The target is a TIGR04076 family protein from Bacillota.

Target sequence: MADIMITAKEVKGHCAAGLKAGDKVVLRGATISLQESDAVCSFAFANLYPAVFAARLGKDLKELGLTTRTVQCIDPGPPYSEGGTVLFEVKII

Starting nanobody, numbered sequentially along the chain: QVQLQESGGGLVQAGGSLRLSCAASGSDFRLLFVDWDRQAPGKQRELVATINDRGRTVYADSVKGRFTISRDNAKNTVYLQMNSLKPEDTAVYYCNATVEDEYGDTYDYWGQGTQVTVSS

Backbone model:
Amino acid sequence: MADIMITAKEVKGHCAAGLKAGDKVVLRGATISLQESDAVCSFAFANLYPAVFAARLGKDLKELGLTTRTVQCIDPGPPYSEGGTVLFEVKII
Amino acid sequence: QVQLQESGGGLVQAGGSLRLSCAASGSDFRLLFVDWDRQAPGKQRELVATINDRGRTVYADSVKGRFTISRDNAKNTVYLQMNSLKPEDTAVYYCNATVEDEYGDTYDYWGQGTQVTVSS
Repeated sequence: MADIMITAKEVKGHCAAGLKAGDKVVLRGATISLQESDAVCSFAFANLYPAVFAARLGKDLKELGLTTRTVQCIDPGPPYSEGGTVLFEVKII
Repeated sequence: QVQLQESGGGLVQAGGSLRLSCAASGSDFRLLFVDWDRQAPGKQRELVATINDRGRTVYADSVKGRFTISRDNAKNTVYLQMNSLKPEDTAVYYCNATVEDEYGDTYDYWGQGTQVTVSS
């Protein structure tokens, strides 16, 4: 399976996990590479994983309708919540 | 508005070196992170390396140990030092910069691409 870099591309509003634009989560083999990763939001990771897993198996995410290979976190942000939304870009490395 | 200027591509023999530059210019922006991507004919664009504003670097496995990404914040410029080049590194290399304006909003900019050709 391919290795993956997840980048917090944009943070709208307040992220409870403290993510900032440019933060990375790097998957190498069966692990999250702690040396190459910043903070990992447990809620976001769970909802990103279907797209991440498809990409790891070689699926081009654009063929799934994700034209910029971007998936948002679970928090829909204002006005639907008091928090914020992070947009994550998924790249094969 | 922010503009990107890529430079440093060219033709080189296998085993050689090149240094690519991606210079960002404009007013009232902060360079957050830069990805170097590449695309060979008939292939998908792939990440080569990235660097963020806190020094986090990530490399594709195919270039790890041979390529080094760095940044000079005073010049708003990111470099890709490519050593031990192989014919498989032949591609158009693209700089993709994400910047932050004075209001905290982020924007993406792309360079025009620079050709790197590695002859055997």

All structures and binding effects here are model predictions, not experimental findings.

Problem: Do L32->P and F33->Q, both in the binder's CDR1, enhance affinity, reduce it or leave it alone?

Solution: The pair is predicted to be affinity-neutral. P32 rests against target A21, which L32 only grazes. Q33 keeps the phenylalanine's contact with target T7 and trades those with K9 and G22 for a hydrogen bond to K24. Gains and losses may cancel, and the starting design remains the baseline.

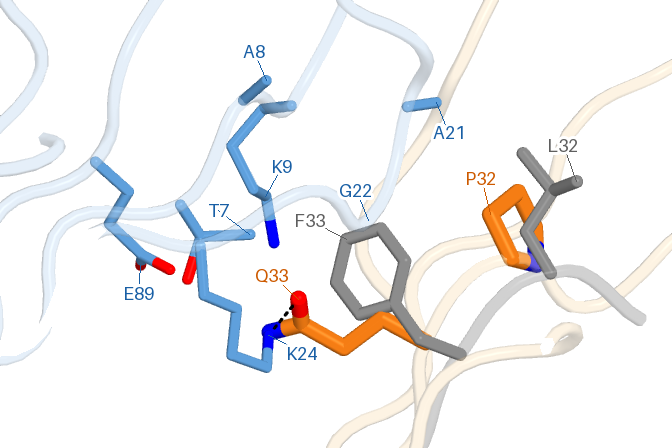
L32->P and F33->Q near target T7, A21 and K24, with old side chains gray, new ones orange and target residues blue. Dashes in these pictures mark polar contacts in a single prediction; some don't hold up in repeat predictions, and the text doesn't count them.

Problem: Do F33->D and the CDR2 replacement V58->I help or hurt binding?

Solution: They are predicted to help. D33 gives up the aromatic contacts for a salt bridge with target K24. The larger I58 keeps the valine's contacts with target M5 and V26 and also reaches K24. A lysine offers both a charged tip and a greasy stem, so either replacement could contribute. Both enter the baseline.

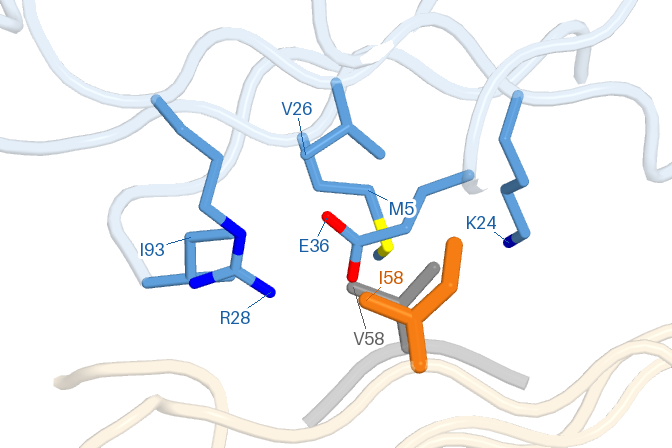
V58->I with target M5, K24 and V26.

Problem: How do D35->L in CDR1 and I58->M affect complex formation?

Solution: Complex formation is predicted to be strongly disfavoured. In the baseline, D35 pairs with target K91, despite the nearby negative E89, while I58 lies against target M5, K24 and V26. Leucine cannot form that salt bridge, and methionine is more flexible than isoleucine. The variant cannot be placed reliably, so these explanations are tentative, and the baseline stands.

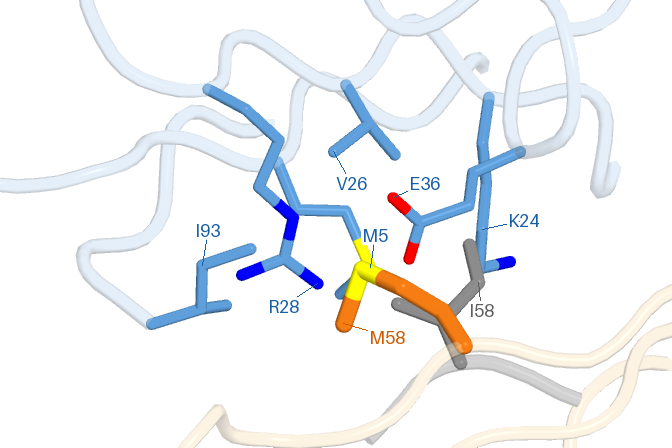
I58->M with target M5, K24 and V26.

Problem: How should T106->W and D108->Y, in CDR3, be categorised?

Solution: They are predicted to be strongly affinity-reducing. T106 only brushes target K9 and E10, whereas W106 leans on V11 and A21. Y108 touches target K9 but loses the aspartate's salt bridge to it. Binder N52 and R54 also lose hydrogen bonds to the target backbone, suggesting that the added bulk shifts the fit. Neither replacement is kept.

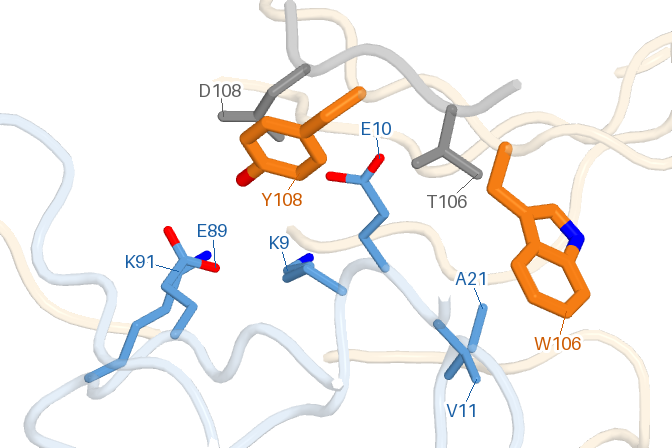
T106->W and D108->Y with target K9, V11 and A21.

Problem: Does T98->L, in CDR3, hurt or help?

Solution: It helps, according to the prediction. T98 hydrogen-bonds to target K9, while leucine nestles against both K9 and A21. Framework residues Q44 and E46 also gain contact with target I92. The extra nonpolar contact apparently outweighs the loss of several polar links, including those from binder N52 and R54. L98 joins the baseline.

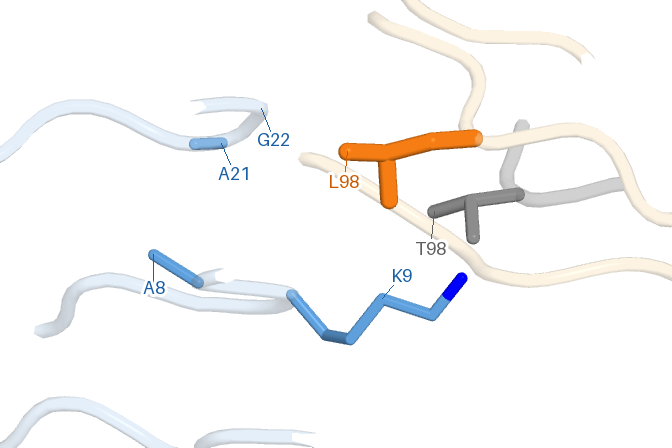
T98->L with target K9 and A21.

Problem: What do T50->S and R56->K, in CDR2, do to complex formation?

Solution: Complex formation is predicted to be favoured. The smaller S50 keeps contact with target M5 and lets go of K24. K56 preserves the arginine's salt bridge to target D38, and adds contact with E36 and a hydrogen bond to its backbone. Lysine may suit this acidic loop better, though the two effects cannot be separated. Both are carried forward.

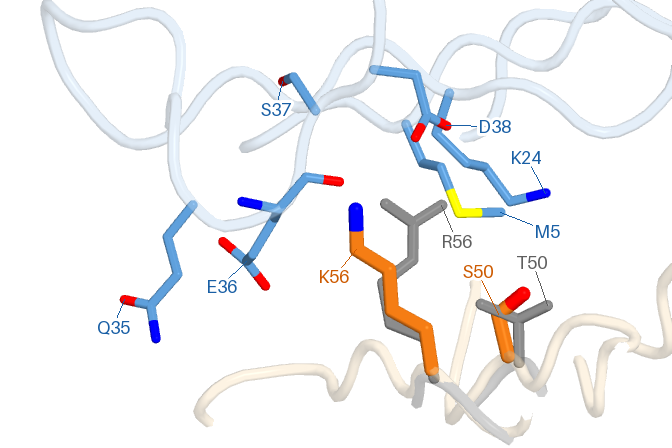
T50->S and R56->K with target M5, K24, E36 and D38.

Problem: Which affinity category fits K56->Q with D108->E?

Solution: The prediction is affinity-reducing. Neutral Q56 loses the lysine's links to target E36 and D38, although binder R54 takes over the pairing with D38. E108 keeps the salt bridge to target K9, while framework W110 loses contact with target K91. Either replacement could be responsible, and the baseline is unchanged.

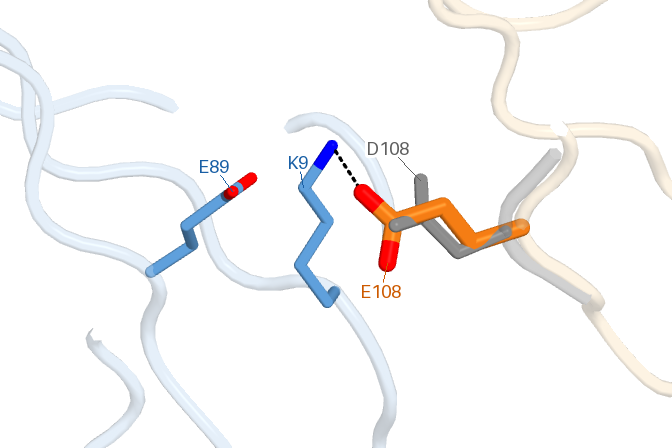
D108->E with target K9 and E89.

Problem: Does Y59->F, in CDR2, help or hurt?

Solution: Neither, by prediction. Binder residue 59 hydrogen-bonds to target R28 through its backbone, so removing the side chain's hydroxyl leaves that bond intact. The baseline keeps Y59.

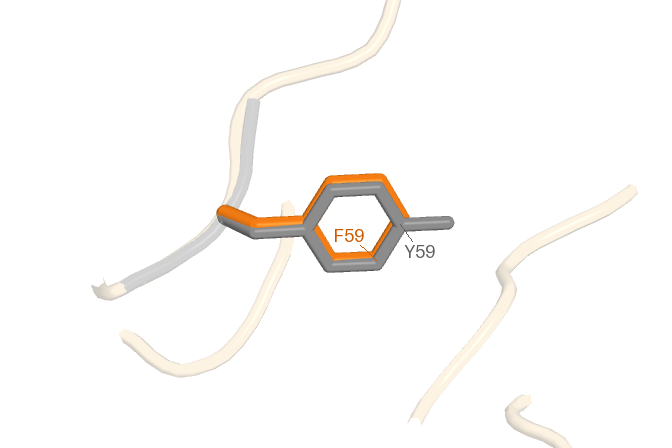
Y59->F, with no target residue close enough to draw.

Problem: How does the complex fare with Y59->Q and L98->Y?

Solution: Its formation is predicted to be strongly disfavoured. Q59 retains the backbone bond to target R28. Y98 adds target T7 and G22 to the leucine's contacts and hydrogen-bonds to K9. However, binder Q44 loses target G58 and I92, and binder S50 loses M5. The large ring may lever the binder out of position, and the pair is dropped.

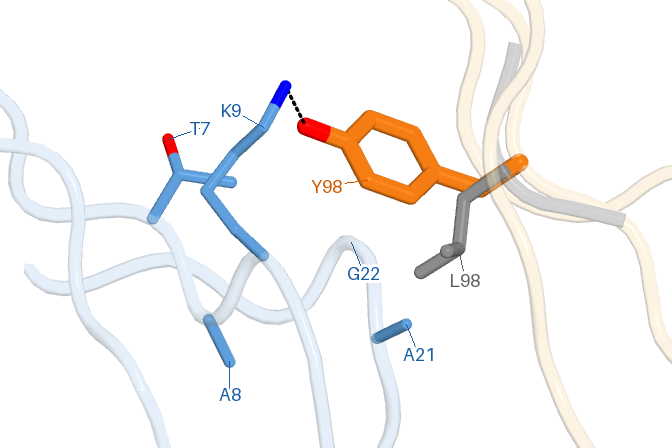
L98->Y with target T7, K9, A21 and G22, the old binder laid onto the new pose.

Problem: Where do L32->V and V34->T, in CDR1, fall on affinity?

Solution: They are predicted to be affinity-neutral. V32 sits more snugly against target A21 than leucine does, and position 34 has no lasting target contact in either form. New polar links appear elsewhere, including from binder D35 and S50 to target K24, without evident benefit. The baseline stays.

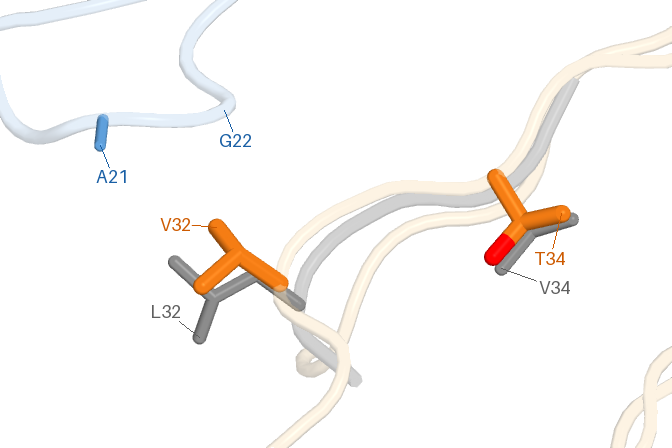
L32->V and V34->T with target A21 and G22.

Problem: Is binding helped or hurt by D33->R with the CDR3 replacement N96->S?

Solution: It is predicted to be badly hurt. Reversing the charge at 33 exchanges a salt bridge with target K24 for one with E89, and puts a positive charge near K91. The shorter S96 loses the asparagine's hydrogen bonds to target K9 and K91. Both plausibly suit this lysine-rich surface poorly, and neither is kept.

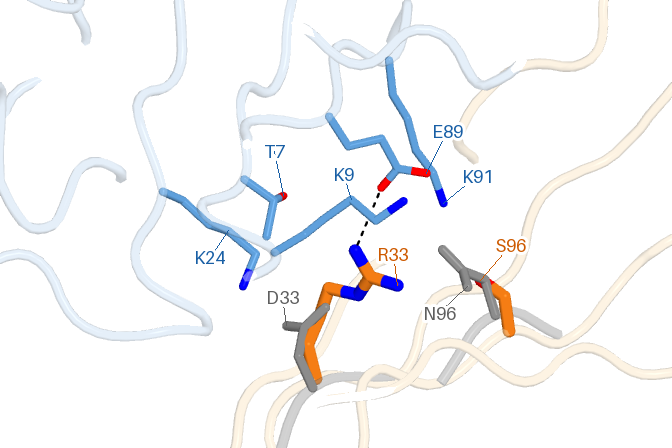
D33->R and N96->S with target K9, K24, E89 and K91.

Problem: What follows for complex formation from D33->N and S50->T?

Solution: The pair is predicted to leave it essentially unaffected. N33 swaps the salt bridge to target K24 for a hydrogen bond to the backbone of G22. T50 touches target K24 as well as M5. The charge at 33 thus seems dispensable, at least alongside T50. The baseline holds.

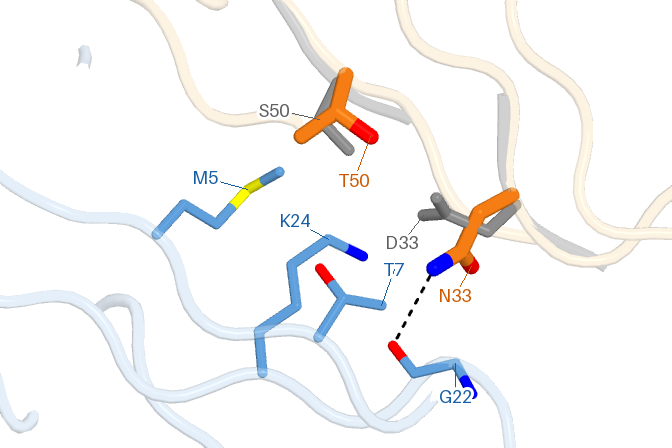
D33->N and S50->T with target M5, G22 and K24.

Problem: How is Y59->D best categorised?

Solution: It is affinity-neutral in the model. The backbone bond to target R28 survives even with a small acid in place of the ring, which suggests that the side chain matters little to the interface. Y59 stays.

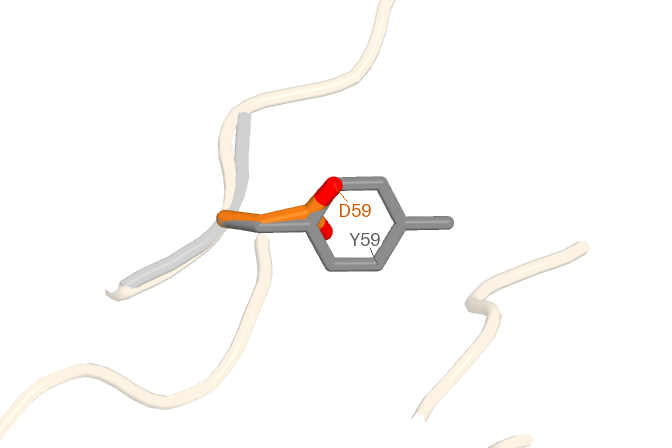
Y59->D, with no target residue near enough to show.

Problem: Does R54->Y, in CDR2, hurt or help?

Solution: It is expected to do neither. Tyrosine removes a positive charge near target K20 but finds no stable contact of its own. Any repulsion there is probably weak, and R54 is retained.

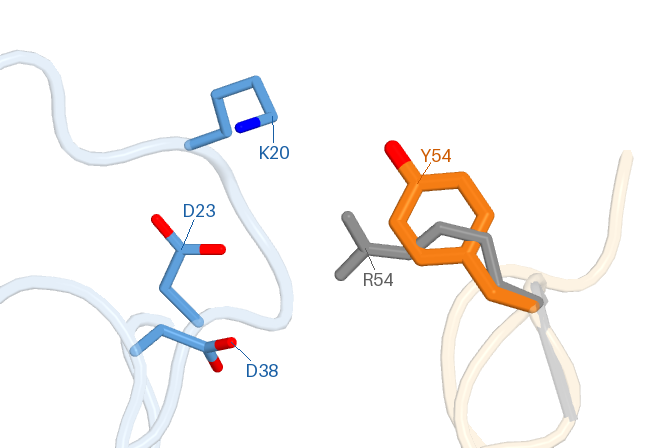
R54->Y with target K20, D23 and D38.

Problem: What is the effect of I58->T on complex formation?

Solution: Complex formation is predicted to be disfavoured. Threonine hydrogen-bonds to target E36 but gives up the isoleucine's contacts with M5 and K24. Binder K56 also loses its bond to the E36 backbone. A small polar side chain seems a poor substitute for hydrophobic cover here, so I58 remains.

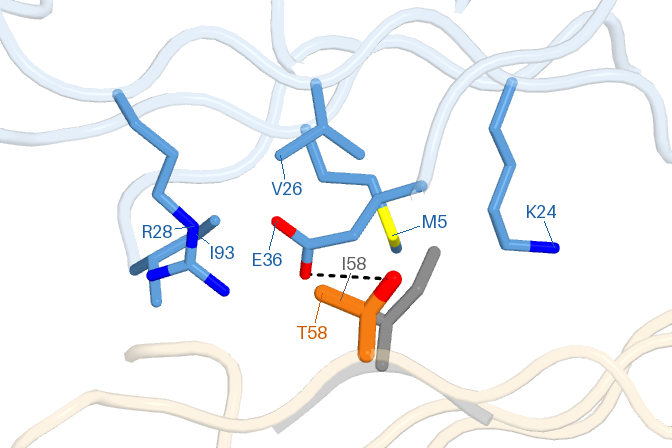
I58->T with target M5, K24 and E36.

Problem: Which category do S50->R and I58->K belong in?

Solution: They are predicted to be strongly affinity-reducing. In the baseline, both positions touch target M5, and I58 also touches K24. Long, positive side chains would plausibly crowd the methionine and repel the lysine, but the model finds no dependable binding arrangement to confirm this. Both are discarded.

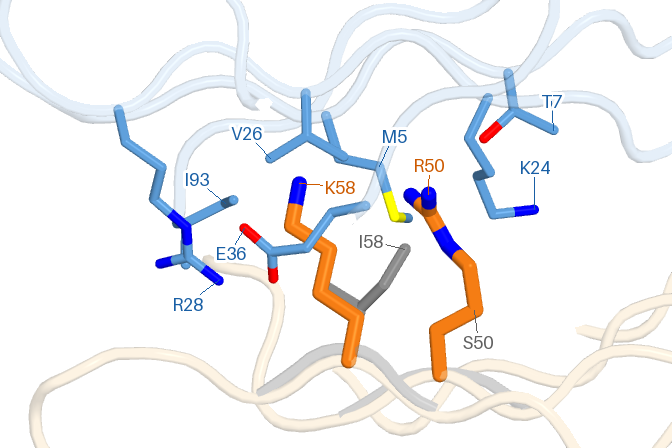
S50->R and I58->K with target M5, K24 and V26, the variant laid onto the baseline's pose.

Problem: Does K56->N help or hurt?

Solution: Neither is predicted. Asparagine loses the lysine's contacts with target E36 and D38, but binder R54 pairs with D38 and I58 gains target V26, which may compensate. Losing K56 is therefore unlikely to explain the earlier K56->Q, D108->E result by itself. The baseline is unchanged.

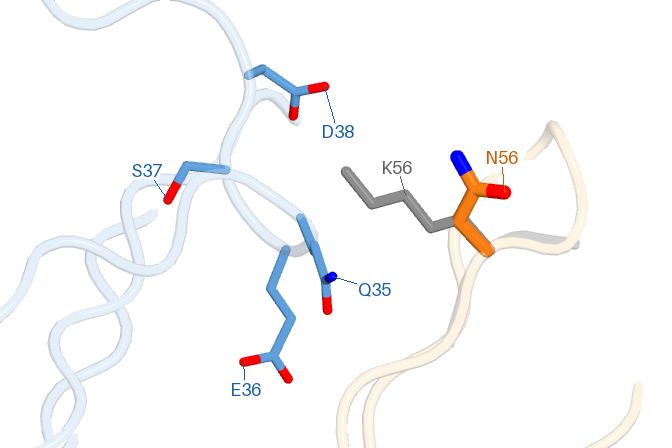
K56->N with target E36 and D38.

The best design carries F33->D, T50->S, R56->K, V58->I and T98->L. It is predicted to bind far better than the start, with a confidently modelled interface.

Final sequence: QVQLQESGGGLVQAGGSLRLSCAASGSDFRLLDVDWDRQAPGKQRELVASINDRGKTIYADSVKGRFTISRDNAKNTVYLQMNSLKPEDTAVYYCNALVEDEYGDTYDYWGQGTQVTVSS

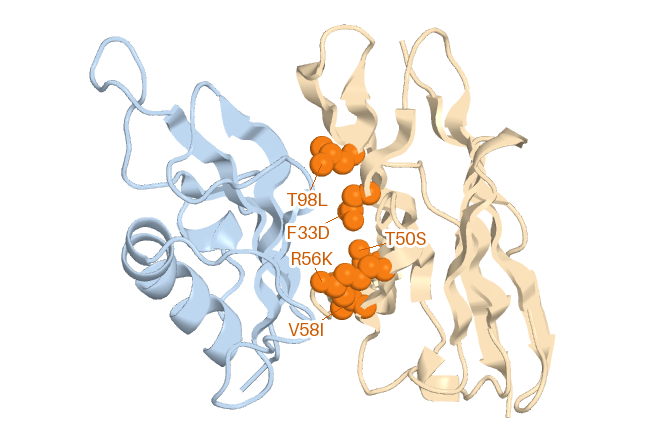
The final complex, with the target pale blue, the binder pale orange and side chains that differ from the start as orange spheres.

The predictions favour medium-sized hydrophobic side chains at two binder positions: leucine at 98, against target K9 and A21, and isoleucine at 58, against M5 and K24. Single replacements support both. Serine or threonine suits position 50, beside target M5.

Around these, the favoured design meets the target's lysines with acids and amides: D33 at K24, D35 and D37 at K91, D108 at K9, and N96 at both K9 and K91. Their individual worth is less certain, and asparagine can serve at 33. The framework adds L47 against target M5 and I93, and D61 paired with R28. Binder K56 complements target D38 but is replaceable, and positions 32, 54 and 59 appear tolerant.

The predictions argue against threonine at 58. From paired replacements, they also caution against positive charges at 33, 50 or 58, bulky aromatics at 98, 106 or 108, and removing the polar groups that hold target K91.